Fitting an antibody to a head-tail adaptor protein

A surface that mixes charged and greasy side chains poses a chemical problem: a binder has to cover the greasy parts without burying charges that lack a partner. The target here, a head-tail adaptor protein from Alphaproteobacteria, offers such a mixture across its strands and loops.

Target sequence: MIGALRHKIELLTPERTEDEAGGASIAYMPGPELWADVERLSSTRDFAGDRENRLKRIAATIRFRADIALGTRLVFAGETYETVSIESGDGREKRLTLICEEILS

The binder is an antibody Fv, with its heavy and light chains each numbered sequentially.

Starting design: VH: QVQLLQGGAGLLKPSETLSLTCAVYGGSVSDYDWSWIRQPPGKGLEWIGEITHFGRTNYNPSLESRISISVDTSKNQVFLRVRFVTAADTAVYFCSGDYEDIYDDDEVDIWGQGTMVTVSS VL: DIVMTQSPLSLPVTPGEPASISCRSSQSLEDEFGVGQLVWYLQKPGQAPHLLIYLTSERASGVPGRFSGSGSGTDFTLKISRVEVEDVGVYYCMQVRQKPFTFGQGTKLEIK

Here is the predicted structure of the unmutated complex.
């Protein structure tokens, strides 16, 4: 039976494109959709000059997978987030909790 | 493909303890959150409670004092016990797993076939 | 407990015709992201329930496109654009916003 607050998230797949000067750019393309338990966290204050900005933060708990790293990007509810920390729940049959911050476009 | 097969005693006298099993095939019991749901004959569905893959239980307050849900990893089974049954506990009992695929294959829940439990009056 | 109220409780339908089932909750099912924590199940005769719709409008895998869910706040609707004979059974809404999870009374869909 499906549990409470379970959502779908879309991971973004980074694609590296090398330019003519030998540099690279990274584009983020749609990747796999995952089931996640998503929880709103306290907003992080971000200062830009003399004004206050608030970045949305979420905790997304997913089933363990080896391709999750710091900087992993995901889309949830139409907004893009970046993973700033990863918490592991147990050792054997575990889930990962991705602490993510909103990326403002 | 994960499949659930239910077992346990179906006919009880008042005050006895209901004990039901849900055997898991094609997967590990430890990878799922488990729920029990019951349905009295000719009536609707009632959520009884759950056990998460971390072992945390949450029970419907209507049954909380009489119910326990547990997992036996060595037998790959989920259990339901309901103490001090009465005729009001007569129902079909279902186990259900929250089977999540972490990629594109998204079987989000699976159900056992149900076990009819009758408590004599 | 959140009380879930379905209407109608009985729904006779001619095959090929549309059907609509209402589900109302005693309090908002929207989570902190504005997403309705509402699920629809179908229980065919002699079977366990199976998932149709979750998160108000997301179709479960293998569910035909003729099924759609909508709604917000406390009011939710399941629609079948063209009823097929295999759609007979009892439809339940269930809230997963808070424990204990609770079901509507069920809507029995029958062929006329």

Nothing here is measured in a lab: every structure and outcome comes from computation. The starting design, which the model cannot place reliably on the target, serves as the current lead until a candidate beats it.

Problem: What does light F33->Y + light V96->L + light R97->Y do?

Solution: It is predicted to weaken binding. The edits add a hydroxyl to CDR-L1 and make CDR-L3 greasier, but without a reliable pose, contacts cannot explain the drop.

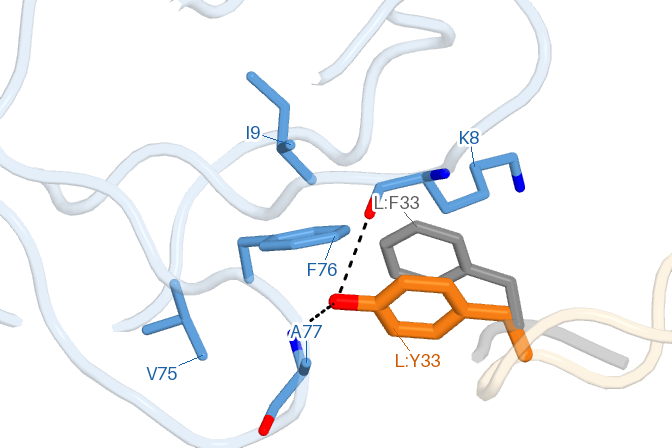
Light F33->Y near target K8, I9 and F76, with the old side chain gray, the new one orange and target residues blue. Each close-up shows one of several predicted models, with close polar atoms joined by dashes; the text goes by what most predictions agree on, which may be fewer bonds.

Problem: How does heavy D31->G + heavy Y103->F + light V96->K fare?

Solution: The calculation disfavors it. CDR-H1 loses an acid, CDR-H3 loses a hydroxyl and CDR-L3 gains a positive charge, while the placement stays uncertain.

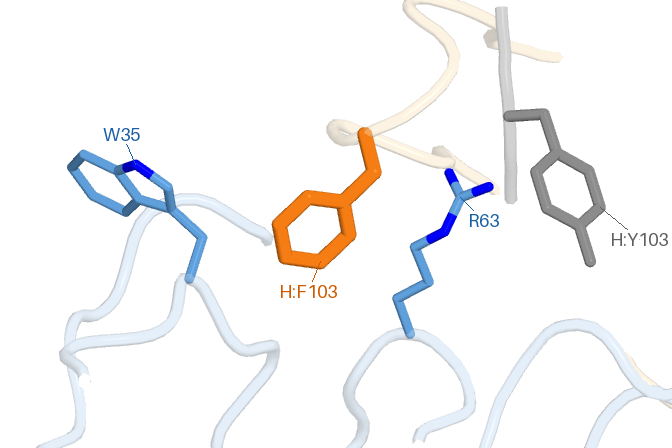
Heavy Y103->F near target W35 and R63.

Problem: What comes of heavy D31->Y + light D31->V + light F33->M?

Solution: This candidate scores below the current lead. Removing acids from CDR-H1 and CDR-L1 and swapping a ring for a flexible chain yields no dependable pose to interpret.

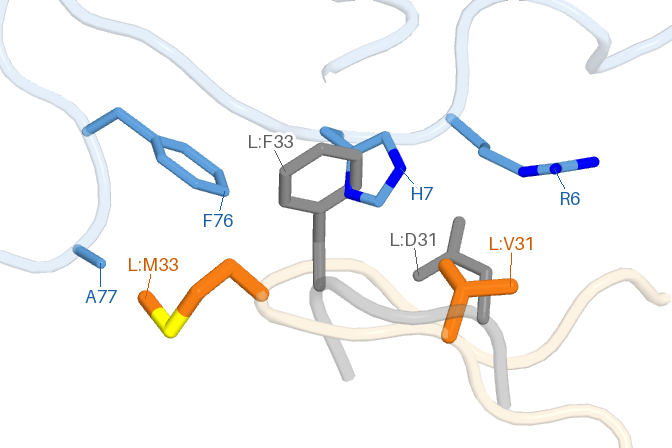
Light F33->M + light D31->V near target R6, H7 and F76.

Problem: What about heavy D101->M + heavy D109->W + light V35->T?

Solution: The prediction hardly moves. CDR-H3 trades acids for hydrophobic bulk and CDR-L1 becomes a little more polar, but the antibody remains unsettled and the edits are dropped.

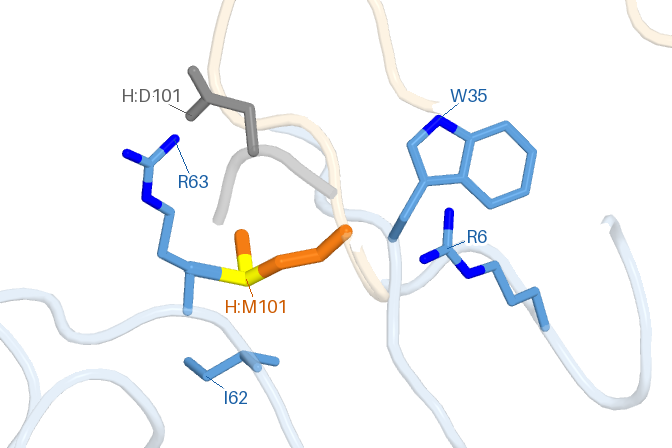
Heavy D101->M near target R6, W35 and R63.

Problem: How does heavy S96->M + light F33->Y + light L55->K compare?

Solution: It is predicted to be harmful. With a larger residue at the base of CDR-H3, a hydroxyl in CDR-L1 and a lysine in CDR-L2, there are still no trustworthy contacts to say why.

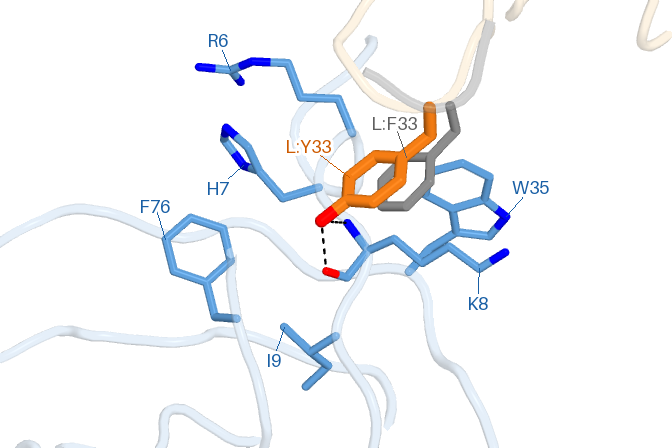
Light F33->Y near target R6, H7, K8 and F76.

Problem: What follows from heavy G97->W + heavy D101->W + light M94->V?

Solution: It scores about level with the current lead and is not kept. Contacts do appear: in CDR-H3, heavy W101 lies against target T61, R63 and R95 and heavy W97 grazes target M1, which light V94 in CDR-L3 also meets. They bring no clear gain.

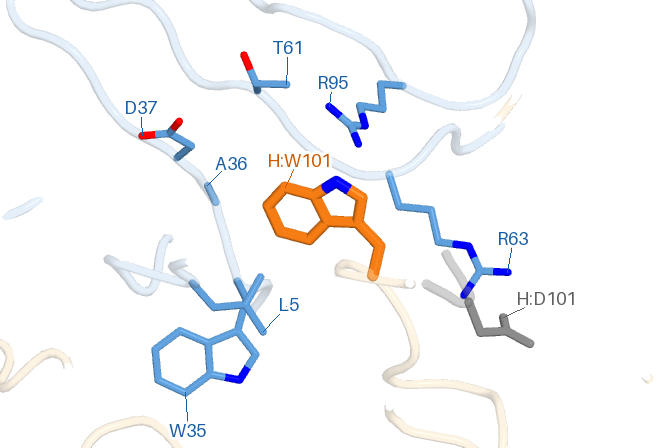
Heavy D101->W near target T61, R63 and R95.

Problem: What does heavy F54->Y + heavy E100->V + heavy Y103->P do?

Solution: It is predicted to strengthen binding greatly and becomes the current lead. A pose emerges in which heavy P103 rests on target R6 and W35, heavy V100 brushes target R6, and heavy Y54 in CDR-H2 has no lasting contact. Proline may stiffen CDR-H3 into a useful shape, though no edit is tested alone.

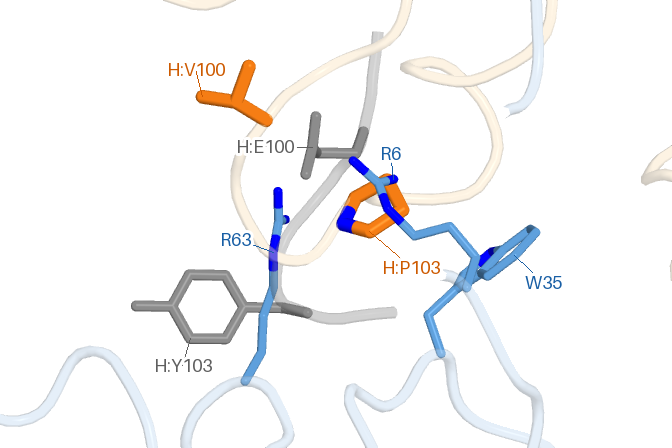
Heavy Y103->P + heavy E100->V near target R6, W35 and R63.

Problem: How does heavy D98->F + heavy Y99->D + heavy D101->E fare in CDR-H3?

Solution: The calculation strongly disfavors it. Heavy F98 covers target M1, I2, R6 and W35, but gives up the aspartate's salt bridge to target R6 and hydrogen bond to the target G3 backbone. Heavy positions 99 and 101 lose their backbone hydrogen bonds to target R6, and heavy E101 leans on target R63 instead of pairing with target R95. Heavy P103 also lets go. The new packing apparently cannot replace this polar network.

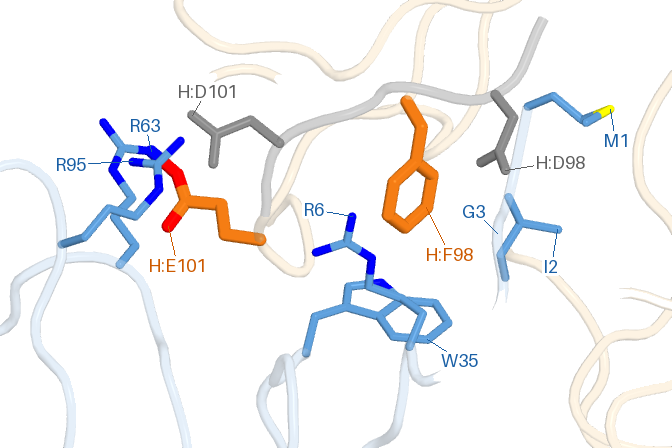
Heavy D98->F + heavy D101->E near target M1, R6, R63 and R95.

Problem: What comes of heavy D105->Y + heavy V108->Y + light D31->S?

Solution: It scores far below the current lead, and the pose becomes unreliable. In the lead, heavy D105 pairs with target K8 and hydrogen-bonds to target W35, heavy V108 sits against that tryptophan, and light D31 hydrogen-bonds to target H7. The acids may help anchor this pose.

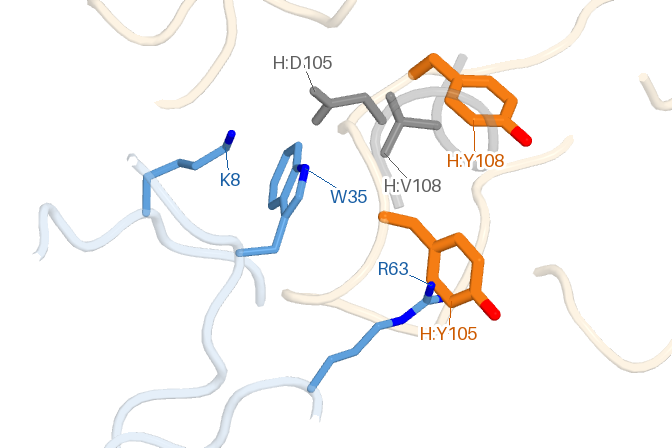
Heavy D105->Y + heavy V108->Y near target K8, W35 and R63.

Problem: What about heavy H53->Y + heavy D98->F + heavy V108->Y?

Solution: This is predicted to be helpful and becomes the current lead. The pose shifts. Where histidine had no stable contact, heavy Y53 in CDR-H2 nestles against target L5, R63 and R95 and hydrogen-bonds to the backbone of target I62 and R63. Heavy F98 trades its polar contacts for a greasy patch of target M1, I2, L5 and W35, and heavy Y108 stays on target W35.

CDR-H1 now engages target R63 through the heavy S30 backbone and a heavy D31 salt bridge, while CDR-H3 loses bonds to target R6 and R95. Both heavy F98 and heavy Y108 appear in earlier losing candidates, so their value probably depends on the accompanying edits.

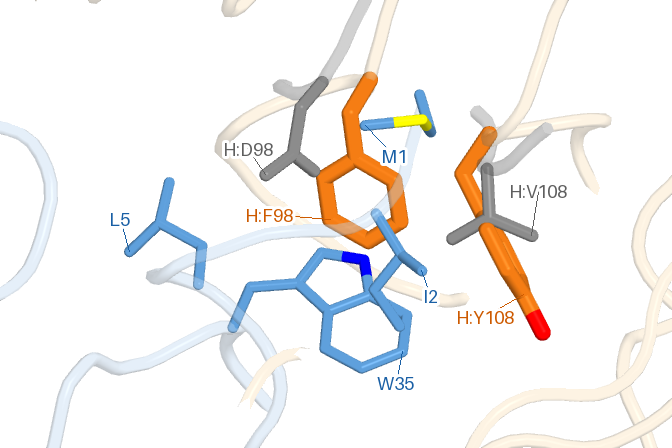
Heavy D98->F + heavy V108->Y near target M1, I2, L5 and W35.

Problem: How does heavy D33->L + heavy F98->D + light Q37->N compare?

Solution: Predicted binding weakens sharply, and no reliable pose remains. Heavy D33 only skims target L5 in the lead, so the other edits are likelier causes. Aspartate replaces a ring suited to the greasy patch, and asparagine shortens the CDR-L1 side chain that hydrogen-bonds to target R6.

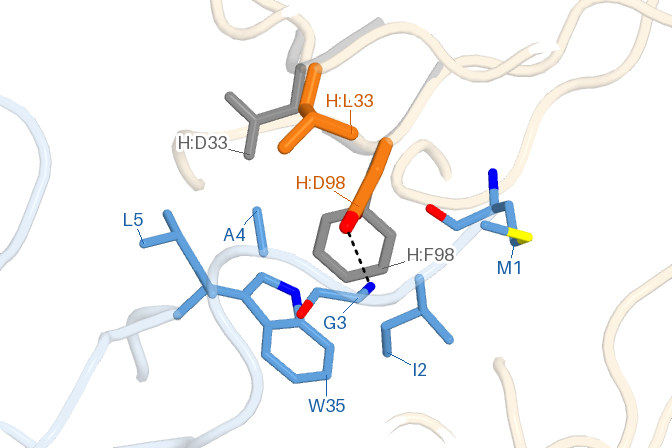
Heavy F98->D + heavy D33->L near target M1, I2, L5 and W35.

Problem: What follows from heavy F98->A + heavy P103->R + light F101->G?

Solution: The calculation disfavors it. Heavy A98 only grazes target M1 and I2, and light G101 in CDR-L3 loses the ring's hold on target M1 and G3. Heavy R103 skims target E33 and W35, where proline fits against target K8, E33, L34 and W35. Other heavy residues leave target M1 too, suggesting that its pocket loosens.

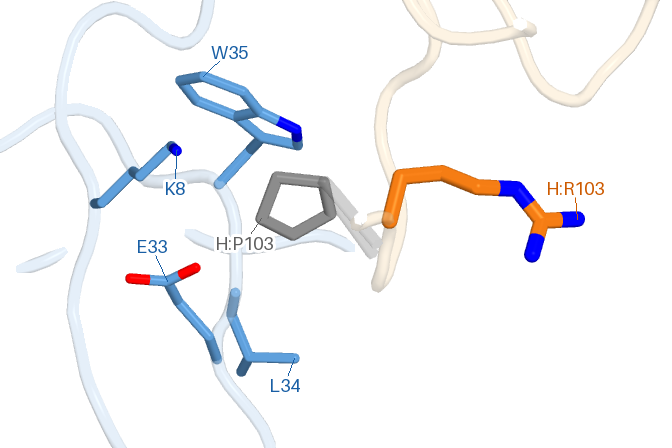
Heavy P103->R near target K8, E33, L34 and W35.

Problem: What does heavy S30->L + heavy Y54->R + heavy Y108->F do?

Solution: It is predicted to be very harmful. In the lead, heavy Y54 lies along target K94 and R95 and hydrogen-bonds to the latter. Heavy R54 instead puts a positive charge beside target R95, a likely repulsion. Heavy L30 loses the backbone bond to target R63, and heavy Y53 loses its hydrogen bonds, although heavy F108 stays on target W35.

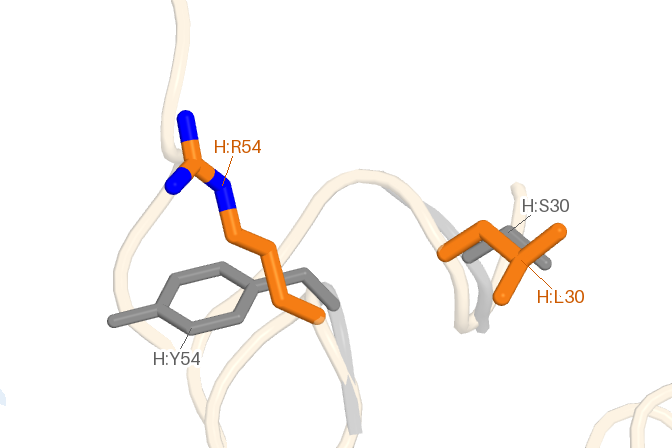
Heavy Y54->R + heavy S30->L, with no target residue drawn.

Problem: How does heavy D33->I + heavy Y54->F + heavy Y108->F fare?

Solution: It scores far below the current lead. Heavy F54 no longer holds target K94 and R95, and heavy S30 and Y53 lose contacts as well. Heavy I33 brushes target M1 rather than L5, while heavy F108 still meets target W35. The hydroxyl of heavy Y54 may matter, but so may that of heavy Y108 or the acid of heavy D33.

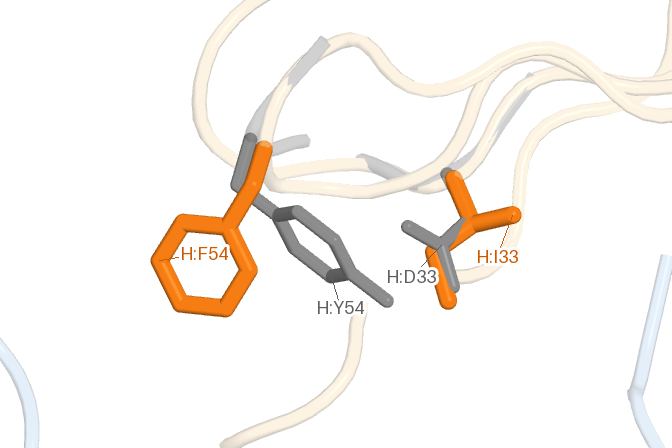
Heavy Y54->F + heavy D33->I, with no target residue drawn.

Problem: What comes of heavy D101->E + light Y54->F + light L55->D?

Solution: This candidate is predicted to weaken binding. Heavy E101 gains a salt bridge to target R63 but loses the backbone hydrogen bond to target W35. In the framework, light F54 keeps its contact with target I2 and W35. Light D55 only skims target R6 and H7, which leucine covers, so nonpolar bulk may suit this spot better than a short acid.

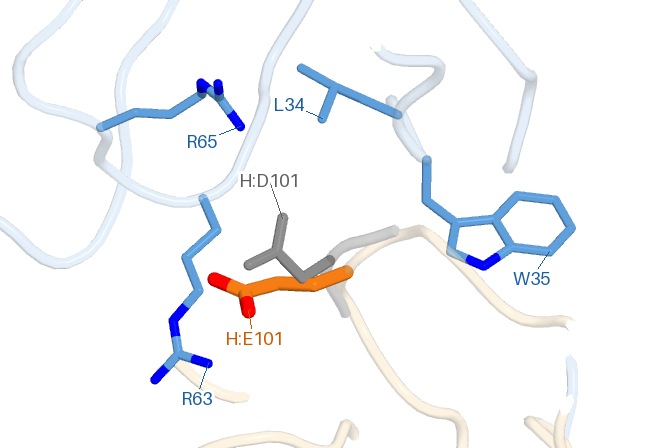
Heavy D101->E near target W35, R63 and R65.

Problem: What about heavy D101->E + heavy I102->N + light Q37->E?

Solution: The calculation favors it, and it becomes the current lead. This time heavy E101 keeps the backbone bond to target W35, and trades packing on target R63 for a salt bridge to target R65. Heavy N102 turns isoleucine's glancing contacts into packing on target L34 and a backbone hydrogen bond to target W35. Light E37 converts a hydrogen bond with target R6 into a salt bridge. These gains plausibly outweigh heavy D104 drawing near the like-charged target E33.

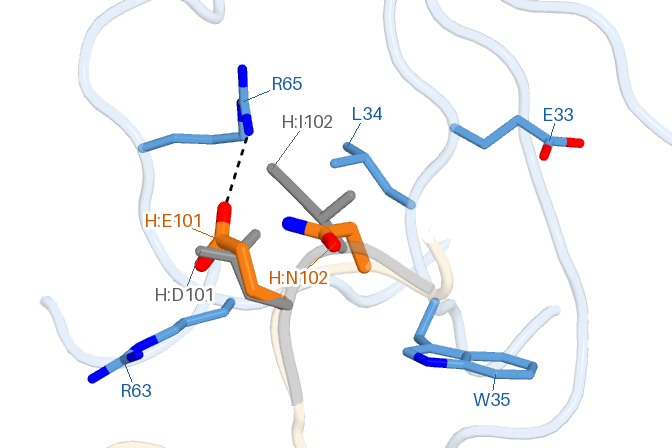
Heavy D101->E + heavy I102->N near target L34, W35, R63 and R65.

Problem: How does heavy Y54->P + heavy N102->R + light L55->I compare?

Solution: It is strongly disfavored by the calculation. The pose shifts, and heavy P54 loses target K94 and R95. Heavy R102 leaves target L34 and W35 for target R63, making a backbone hydrogen bond but bringing positive charges together. Light I55 meets target R6 and W35 rather than R6 and H7. CDR-H1 also releases target R63, and new contacts elsewhere do not appear to compensate.

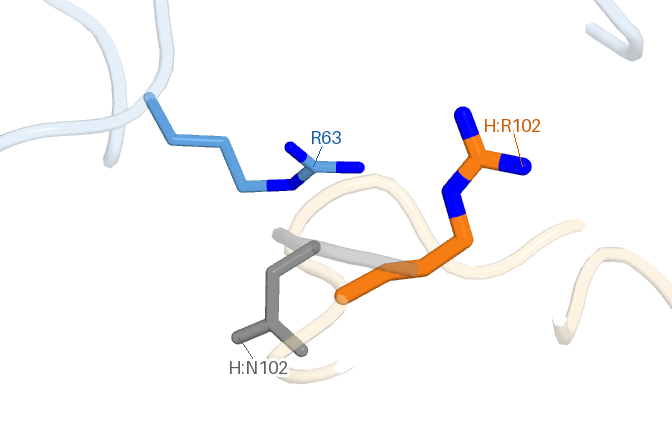
Heavy N102->R near target R63.

Problem: What follows from heavy S35->N + heavy Y108->I + light E37->A?

Solution: It scores below the current lead. Heavy N35 in CDR-H1 loses serine's contact with target M1, heavy I108 only brushes target W35, and light A37 cannot form the salt bridge to target R6. Heavy Y53 loses hydrogen bonds too, so the cost may be spread across the interface.

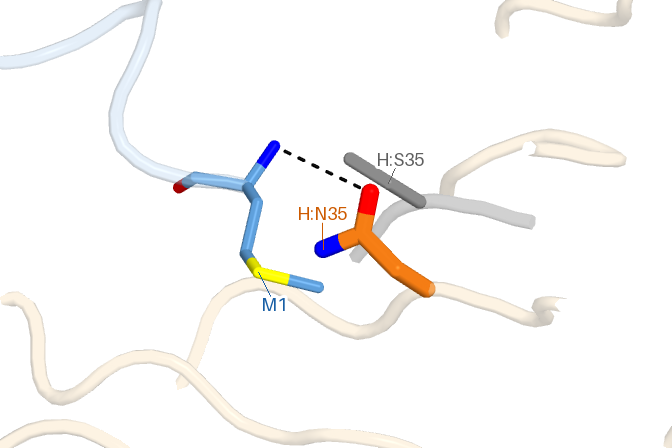
Heavy S35->N near target M1.

The best design overall carries heavy H53->Y + F54->Y + D98->F + E100->V + D101->E + I102->N + Y103->P + V108->Y, together with light Q37->E. It scores far above the start, and its predicted interface is confident.

Final design: VH: QVQLLQGGAGLLKPSETLSLTCAVYGGSVSDYDWSWIRQPPGKGLEWIGEITYYGRTNYNPSLESRISISVDTSKNQVFLRVRFVTAADTAVYFCSGFYVENPDDDEYDIWGQGTMVTVSS VL: DIVMTQSPLSLPVTPGEPASISCRSSQSLEDEFGVGELVWYLQKPGQAPHLLIYLTSERASGVPGRFSGSGSGTDFTLKISRVEVEDVGVYYCMQVRQKPFTFGQGTKLEIK

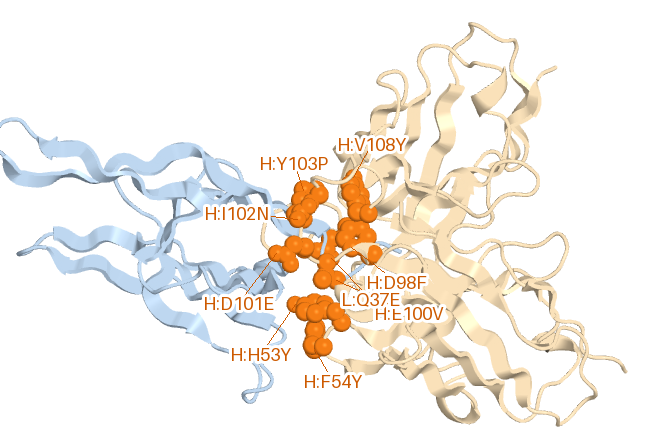
The final complex, with the target pale blue, the binder pale orange and side chains changed from the start as orange spheres.

Because the edits come in groups, the lessons for single positions are inferences. The predictions favor a mostly hydrophobic pocket between the chains for target M1 and I2, lined by heavy F98 and light F101, with framework residues such as heavy W47 and light Y41 and a small serine at heavy 35. Around target W35 they favor the rings of heavy F98, P103 and Y108, plus backbone hydrogen bonds from heavy E101 and N102.

For the basic residues, the predictions favor tyrosines at heavy 53 and 54, whose rings can lie along the long side chains of target R63, K94 and R95 while their hydroxyls can hydrogen-bond. They also favor well-placed acids: heavy D31 for target R63, heavy E101 for target R65 and light E37 for target R6. Nonpolar contacts complete the site, with light L55 on target R6 and H7 and light F33 near target I58 and F76.

The changes to avoid, by these predictions, are placing arginine beside the target's own arginines, stripping rings from the pocket around target M1, and gaining a salt bridge at the expense of packing or a backbone bond.